A tyrosine on a helix of endoribonuclease YbeY, from Anaplasmataceae, stands out in this binding site: a helix, a loop and a strand of the starting 64-residue minibinder all meet it. All structures and binding outcomes here are computed, not measured.

Target sequence: MIEVNIHTRGWYKLVGKPKTSAKRVIRFCLSELDITKYDPKVFVVLANDALLLELNSQYRGIHKATNVLSFSYEKLSPGCCLGEIYLSMERIAEESLEMDVAVRSHFFHMLIHGMLHILGYDHEEPEEAITMQALEVGLLAKLGIRNPYVPRET

Starting binder: MKKLDYKKVKELIEGSPGPLAELVVLLFDYLMEARKAGDEEEIKQVKELFEILKKNSKFKVKGS

Co-folded model of the target and the binder:
Amino acid sequence: MIEVNIHTRGWYKLVGKPKTSAKRVIRFCLSELDITKYDPKVFVVLANDALLLELNSQYRGIHKATNVLSFSYEKLSPGCCLGEIYLSMERIAEESLEMDVAVRSHFFHMLIHGMLHILGYDHEEPEEAITMQALEVGLLAKLGIRNPYVPRET
Amino acid sequence: MKKLDYKKVKELIEGSPGPLAELVVLLFDYLMEARKAGDEEEIKQVKELFEILKKNSKFKVKGS
Repeated sequence: MIEVNIHTRGWYKLVGKPKTSAKRVIRFCLSELDITKYDPKVFVVLANDALLLELNSQYRGIHKATNVLSFSYEKLSPGCCLGEIYLSMERIAEESLEMDVAVRSHFFHMLIHGMLHILGYDHEEPEEAITMQALEVGLLAKLGIRNPYVPRET
Repeated sequence: MKKLDYKKVKELIEGSPGPLAELVVLLFDYLMEARKAGDEEEIKQVKELFEILKKNSKFKVKGS
């Protein structure tokens, strides 16, 4: 079960069909990782800088907004509550401009990034980061999205 | 927005094995409303409920 909460109405102006798109990306991740059979519960909250700043402060002790926060609850098992993914509208909008990428592409990347975090992937160590990034790149490529870790050619 | 019912929300949190997106959003919305009103008592109450939610939850948090 995939639940998407549009907490911040500006998301409708930022990306087309934000709820439908988020559900499709998460469902795509489950399918590609061969975990659809577990029917896990995943929650997505499309929010803003104020909400992510508060969560980042309360749970990580970091007093600034961030683009994505992931809360992982249970190990993968049939019918488990896997976790929650929170996204900031302003961070994604600003970052896509800075990186010169389509907003929709960056939105999908952050959903995949958050999904991998709730599955237990991390990037604290170099080997972990290589593994997680390779998964992100492979999933994004199947969605027709360029590798975000390689600078665009001019 | 409804007035904060501290006892009811505390019971919901304590009866749950972990944070739920609805509870997080609810507490955040109460916090923003209390800050706009300058209601220091409600700000304190909401922050206490966040701490209870944090302590009653078994989760890992990760950023980008």

That tyrosine is target Y59. Below, target residues are marked as such, and all others belong to the binder.

What is R35Y likely to do to binding?

Prediction: Likely nothing. R35, on helix 2, forms a salt bridge with target E54, whereas tyrosine finds no lasting contact. The bridge appears dispensable, and the starting design is kept.

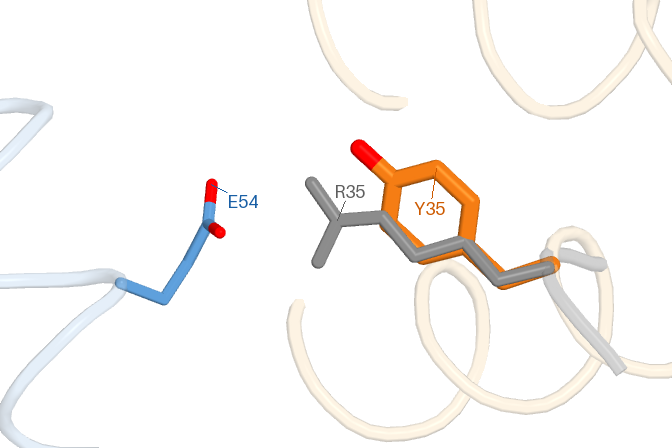
R35Y beside target E54, with the old side chain gray, the new one orange and the target blue. Throughout, dashed lines are the polar contacts of just the one model drawn; the discussion ignores those that don't recur across predictions.

What happens to binding if we go with L20I?

Prediction: It improves greatly. Leucine at this helix 2 position only grazes target Y73 and E84. Isoleucine rests against target F71 and Y73 and makes backbone hydrogen bonds to target Y73 and E84. Branching closer to the backbone may fit this aromatic patch better. L20I is carried forward.

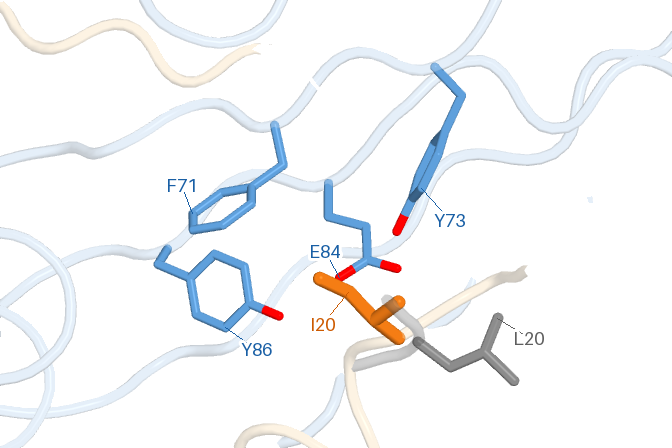
L20I among target F71, Y73, E84 and Y86.

Is the V61L mutant a stronger or weaker binder than the best design so far?

Prediction: Neither, about on par. In the binder's strand, leucine keeps valine's contacts with target Y59, R60 and F71 and adds target L69. P19 reaches target C81, but I20 stops packing against target Y73. Gains and losses may cancel, and valine stays.

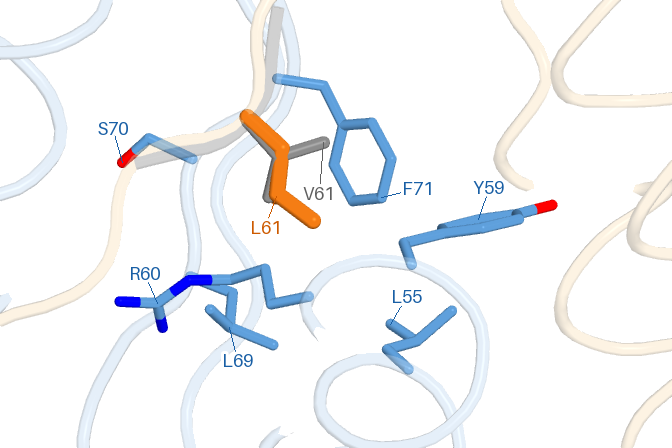
V61L with target Y59, R60, L69 and F71.

What is K58Y likely to do to binding?

Prediction: Likely diminish it. The loop lysine has no stable partner on the target, and tyrosine merely brushes target S72 and Y73. I20 loses its packing with target Y73, but that also happens with V61L, so the contacts leave the decline unexplained.

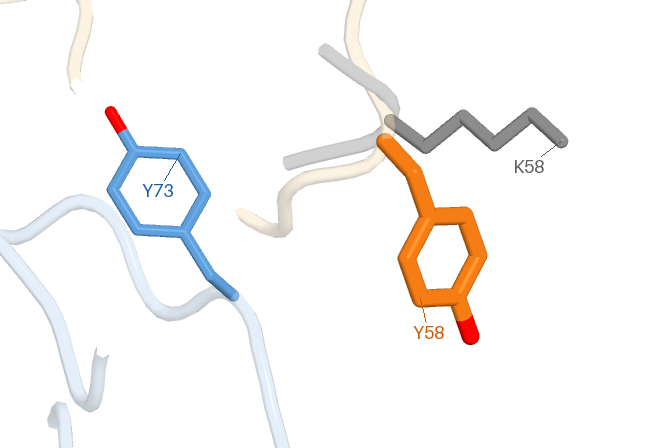
K58Y near target Y73.

What happens to binding with I20K?

Prediction: It gets weaker. Lysine still lies against target Y73 and keeps the backbone bond to target E84, but gives up target F71 and the bond to target Y73. V25 also loses target H7, and F50 loses target Y59. A flexible, charged chain seems a poor substitute for compact hydrophobic bulk.

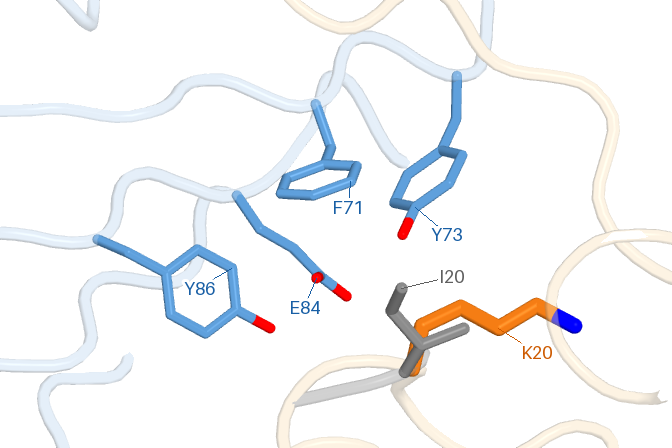
I20K among target F71, Y73, E84 and Y86.

Is the F59D mutant stronger or weaker than the best design so far?

Prediction: Much weaker. From its loop, F59 nestles among target Y59, F71 and Y73. Aspartate loses target Y59, and I20 separates from target F71. Placing a small charged group in an aromatic cluster probably costs more than the new contacts between K54 and target Q58 repay.

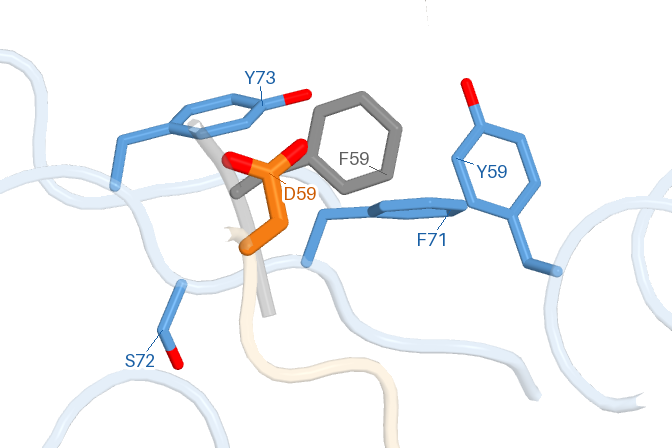
F59D with target Y59, F71 and Y73.

What is V25A likely to do to binding?

Prediction: Likely diminish it sharply. V25, on helix 2, sits against target H7, which alanine hardly reaches. F50 also loses its backbone hydrogen bond to target Y59. Valine's methyl groups may fill a space that helps seat the helix.

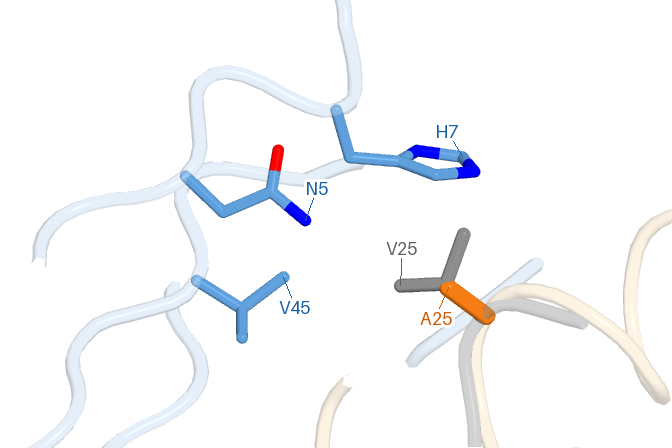
V25A facing target N5, H7 and V45.

What happens to binding if we go with Y6W+A21P?

Prediction: It gets much weaker. Neither residue at position 6, on helix 1, engages the target. On helix 2, proline touches target F43 and E84 but lacks alanine's backbone hydrogen bond to the latter, and I20 comes away from target F71 and Y73. Proline's missing amide hydrogen is a plausible cause, though neither mutation is tested alone.

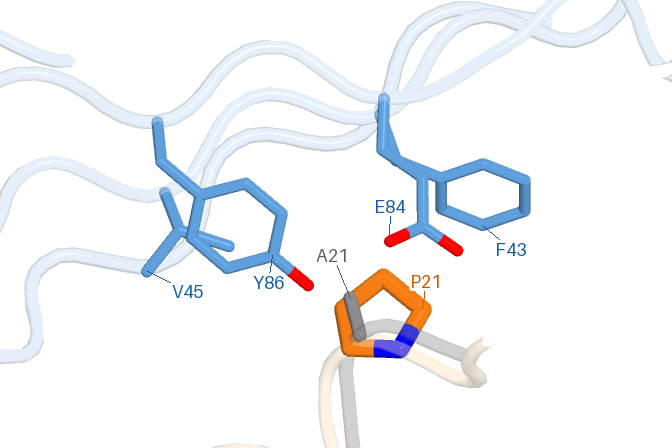
A21P with target F43, V45, E84 and Y86.

Is R35N+V61A a stronger or weaker binder than the best design so far?

Prediction: Far weaker. Asparagine drops the salt bridge to target E54, and alanine no longer reaches target Y59. F50 loses that tyrosine too, and I20 loses target F71. Since R35Y is tolerated, suspicion falls on V61A, but the pair cannot settle it.

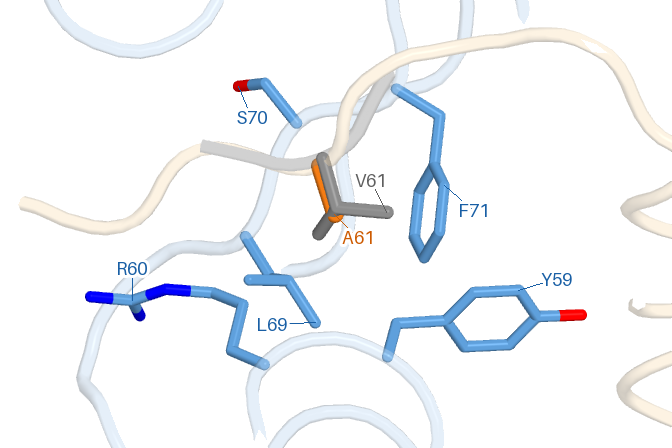
V61A with target Y59, R60 and F71.

What is R35E likely to do to binding?

Prediction: Likely nothing. The salt bridge gives way to a negative charge close to target E54, a residue that F50 now touches. Tolerance of a full charge reversal suggests that this pairing matters little, perhaps because water screens it. Arginine stays.

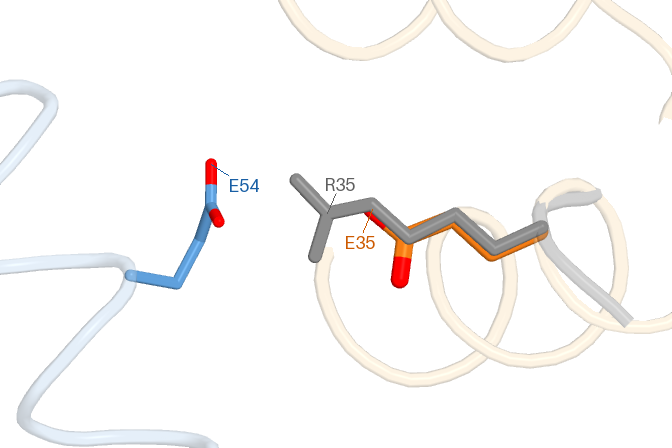
R35E beside target E54.

What happens to binding with V24W?

Prediction: It weakens greatly. V24, on helix 2, fits against target L55 and Y86. Tryptophan leaves target Y86, lies along target E54, L55 and Y59, and hydrogen-bonds to target Y59, which F50 loses. The large ring may crowd the space between helices, so added contacts need not mean a better fit.

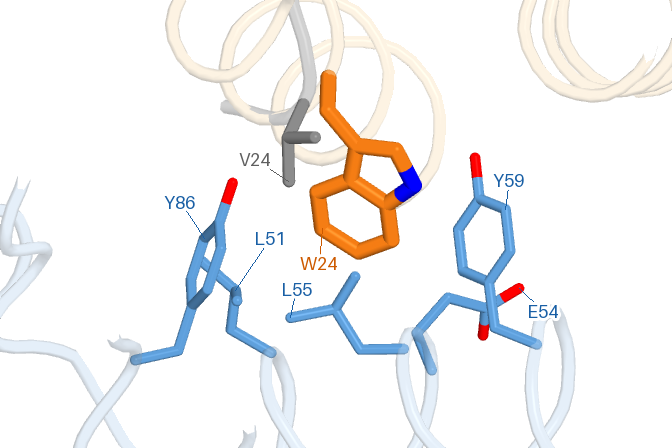
V24W among target E54, L55, Y59 and Y86.

Is the F28R+F59P mutant stronger or weaker than the best design so far?

Prediction: Much weaker. F28, on helix 2, ordinarily covers a patch around target A50 and L51, while F59 occupies the aromatic cluster. The mutant cannot be placed reliably on the target, so its contacts are unknown. Losing both rings plausibly removes important nonpolar packing, with neither one singled out.

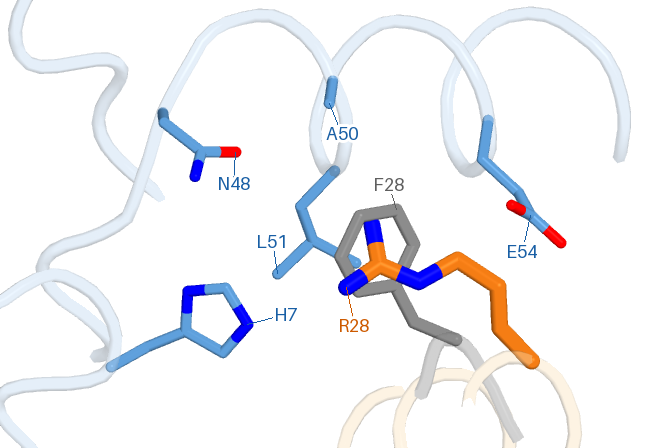
F28R with target H7, A50, L51 and E54.

What is F50D+E51W likely to do to binding?

Prediction: Likely diminish it severely. On helix 3, F50 leans on target Q58 and Y59, with a backbone bond to the tyrosine, and E51 hydrogen-bonds to target Q58. Aspartate retains only the packing with target Q58, and tryptophan finds no steady partner. I20 and V25 lose contacts as well. Either mutation could be responsible.

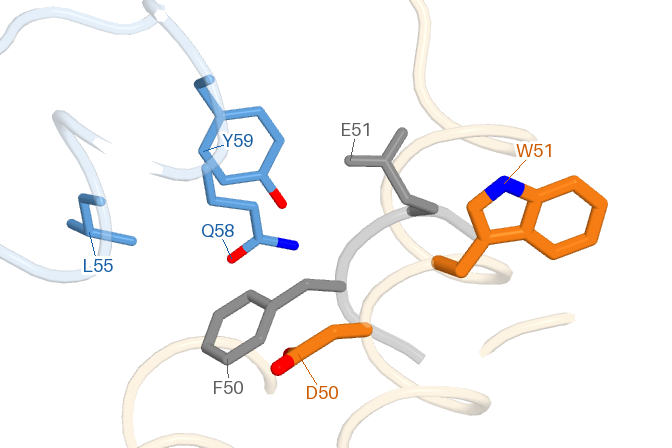
F50D+E51W beside target L55, Q58 and Y59.

What happens to binding if we go with A21N?

Prediction: It improves. Asparagine preserves alanine's backbone bond to target E84, adds a side-chain hydrogen bond to it, and settles against target F43 and E84. An amide suits a carboxylate partner, which may outweigh I20's lost packing with target Y73. A21N joins L20I in the best design so far.

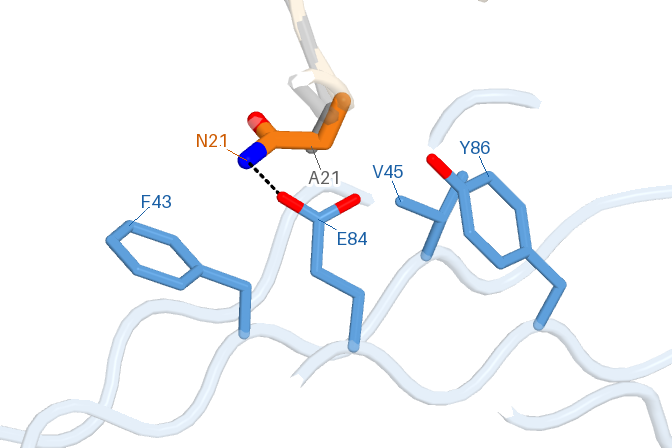
A21N with target F43, V45, E84 and Y86.

Is F28L+F50Y a stronger or weaker binder than the best design so far?

Prediction: Far weaker. Beforehand, F28 meets target H7, A50 and L51, and F50 meets target Q58 and Y59. Afterward, no dependable binding arrangement emerges to explain the loss. Both swaps look mild, so at least one position seems particular about its side chain.

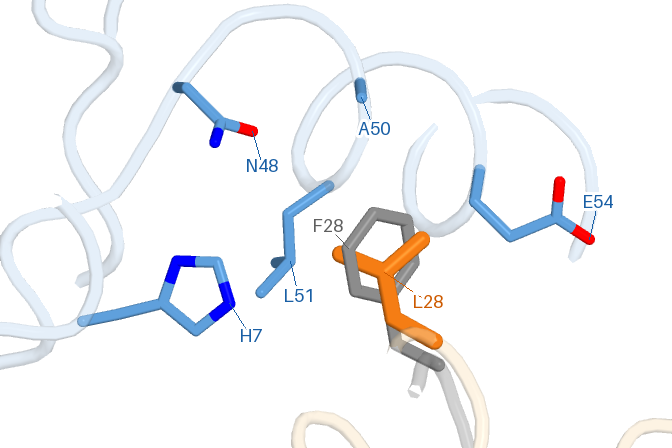
F28L with target H7, A50, L51 and E54.

What is K54M+F59P likely to do to binding?

Prediction: Likely diminish it. Methionine on helix 3 touches target Y59 as lysine does. Proline keeps phenylalanine's neighbors, target Y59, F71 and Y73, and adds a backbone bond to target Y59. These contacts do not account for the drop, although proline offers less surface and constrains the loop. Either mutation may contribute.

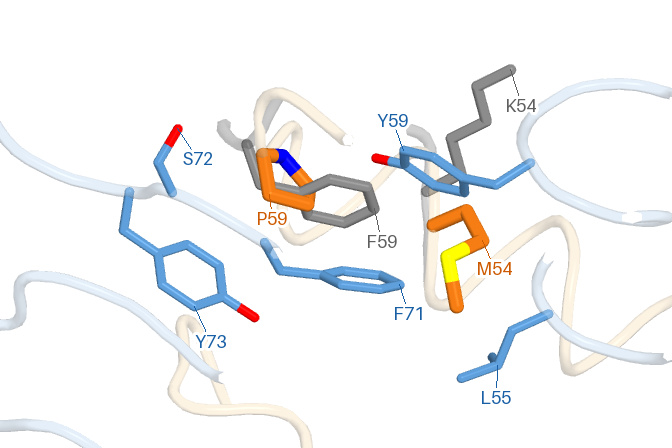
K54M+F59P with target Y59, F71 and Y73.

What happens to binding with G18K?

Prediction: Nothing really; it is roughly unchanged. The loop glycine has no lasting contact, while lysine reaches target Y73 and C81 and forms a salt bridge with target E74. P19 gains target E84, but N21 loses its packing with target F43 and E84, possibly offsetting the benefit. This mutant is set aside.

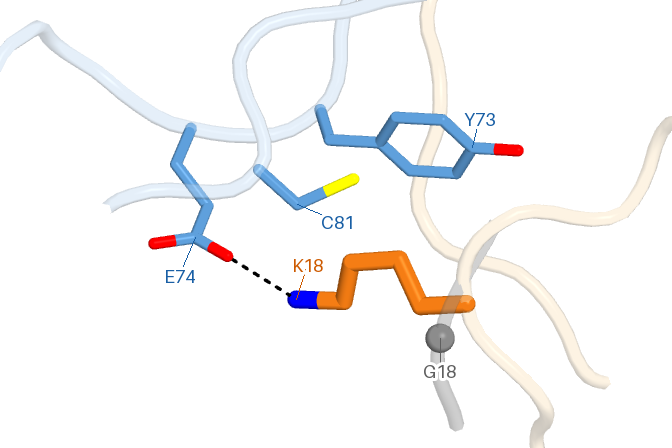
G18K near target Y73, E74 and C81.

Is the G18K+N21F mutant stronger or weaker than the best design so far?

Prediction: Stronger. K18 makes the same contacts as it does alone. Phenylalanine gives up asparagine's side-chain contacts to spread over target N5, H7 and V45, keeping the backbone bond to target E84. M32 gains target E54 and K47 gains target Q58, while V24 loses target Y86 and F28 loses target H7.

Because G18K alone changes little, the ring's coverage of the target's strands probably makes the difference, though it may need K18 alongside. Both mutations are carried forward.

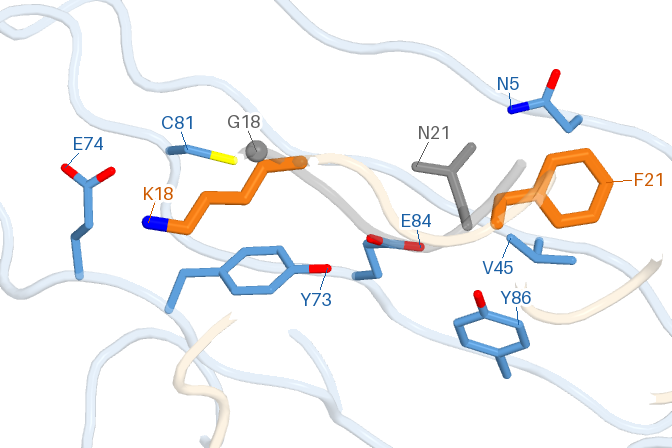
G18K+N21F with target N5, V45, Y73, E74, C81 and E84.

What is I20K likely to do to binding with K18 and F21 in place?

Prediction: Likely diminish it greatly. Isoleucine's packing with target F71 and Y73 and its backbone bonds all disappear, leaving lysine to skim target E84 and Y86. P19 loses target F43 and E84, and contacts shift along helix 2. Lysine again seems unsuited to this aromatic patch, and isoleucine stays.

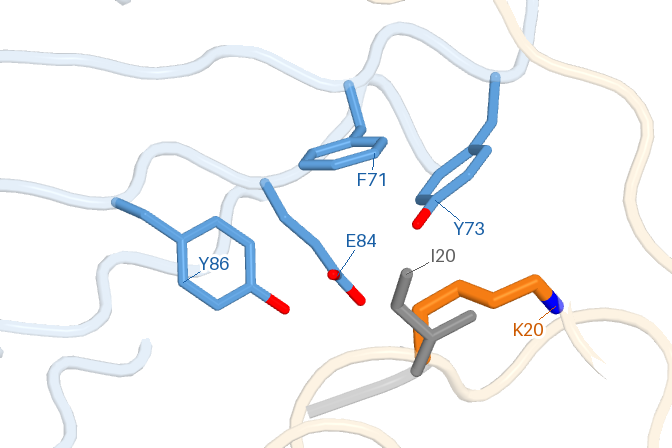
I20K with target F71, Y73, E84 and Y86.

The best design overall carries G18K+L20I+A21F. It is predicted to bind far better than the starting design, and its interface is modelled with confidence.

Final binder: MKKLDYKKVKELIEGSPKPIFELVVLLFDYLMEARKAGDEEEIKQVKELFEILKKNSKFKVKGS

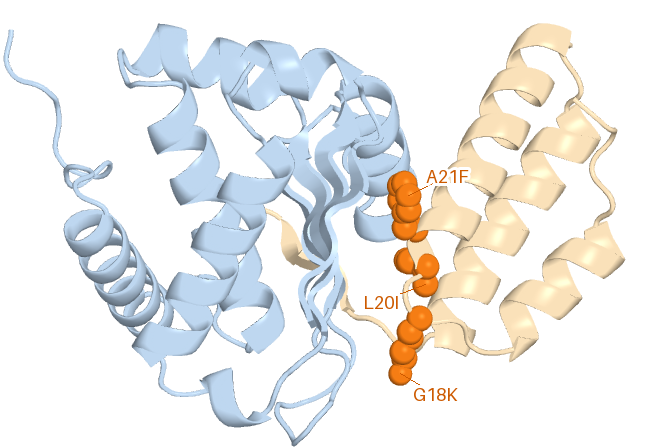
The final complex, with the target pale blue, the binder pale orange and side chains that differ from the start as orange spheres.

Against this target, the predictions favor closely fitted nonpolar side chains along helix 2: isoleucine at 20 against target F71 and Y73, and valines at 24 and 25 against target L55 and H7, respectively. Position 21 does best when it keeps its backbone bond to target E84 and adds side-chain contact, through asparagine or, better still alongside K18, phenylalanine.

They also favor phenylalanine at 59, among target Y59, F71 and Y73, and valine or leucine at 61, in the strand that pairs with target S70 and S72. Phenylalanines at 28 and 50 look worth keeping, though that evidence comes only from paired mutations. The salt bridge at 35 appears optional.

The changes they disfavor are lysine at 20, aspartate at 59, a bulky ring at 24, a trimmed side chain at 25 and tyrosine at 58. Proline at 21 or 59 and alanine at 61 are also suspect, although each is seen only in combination.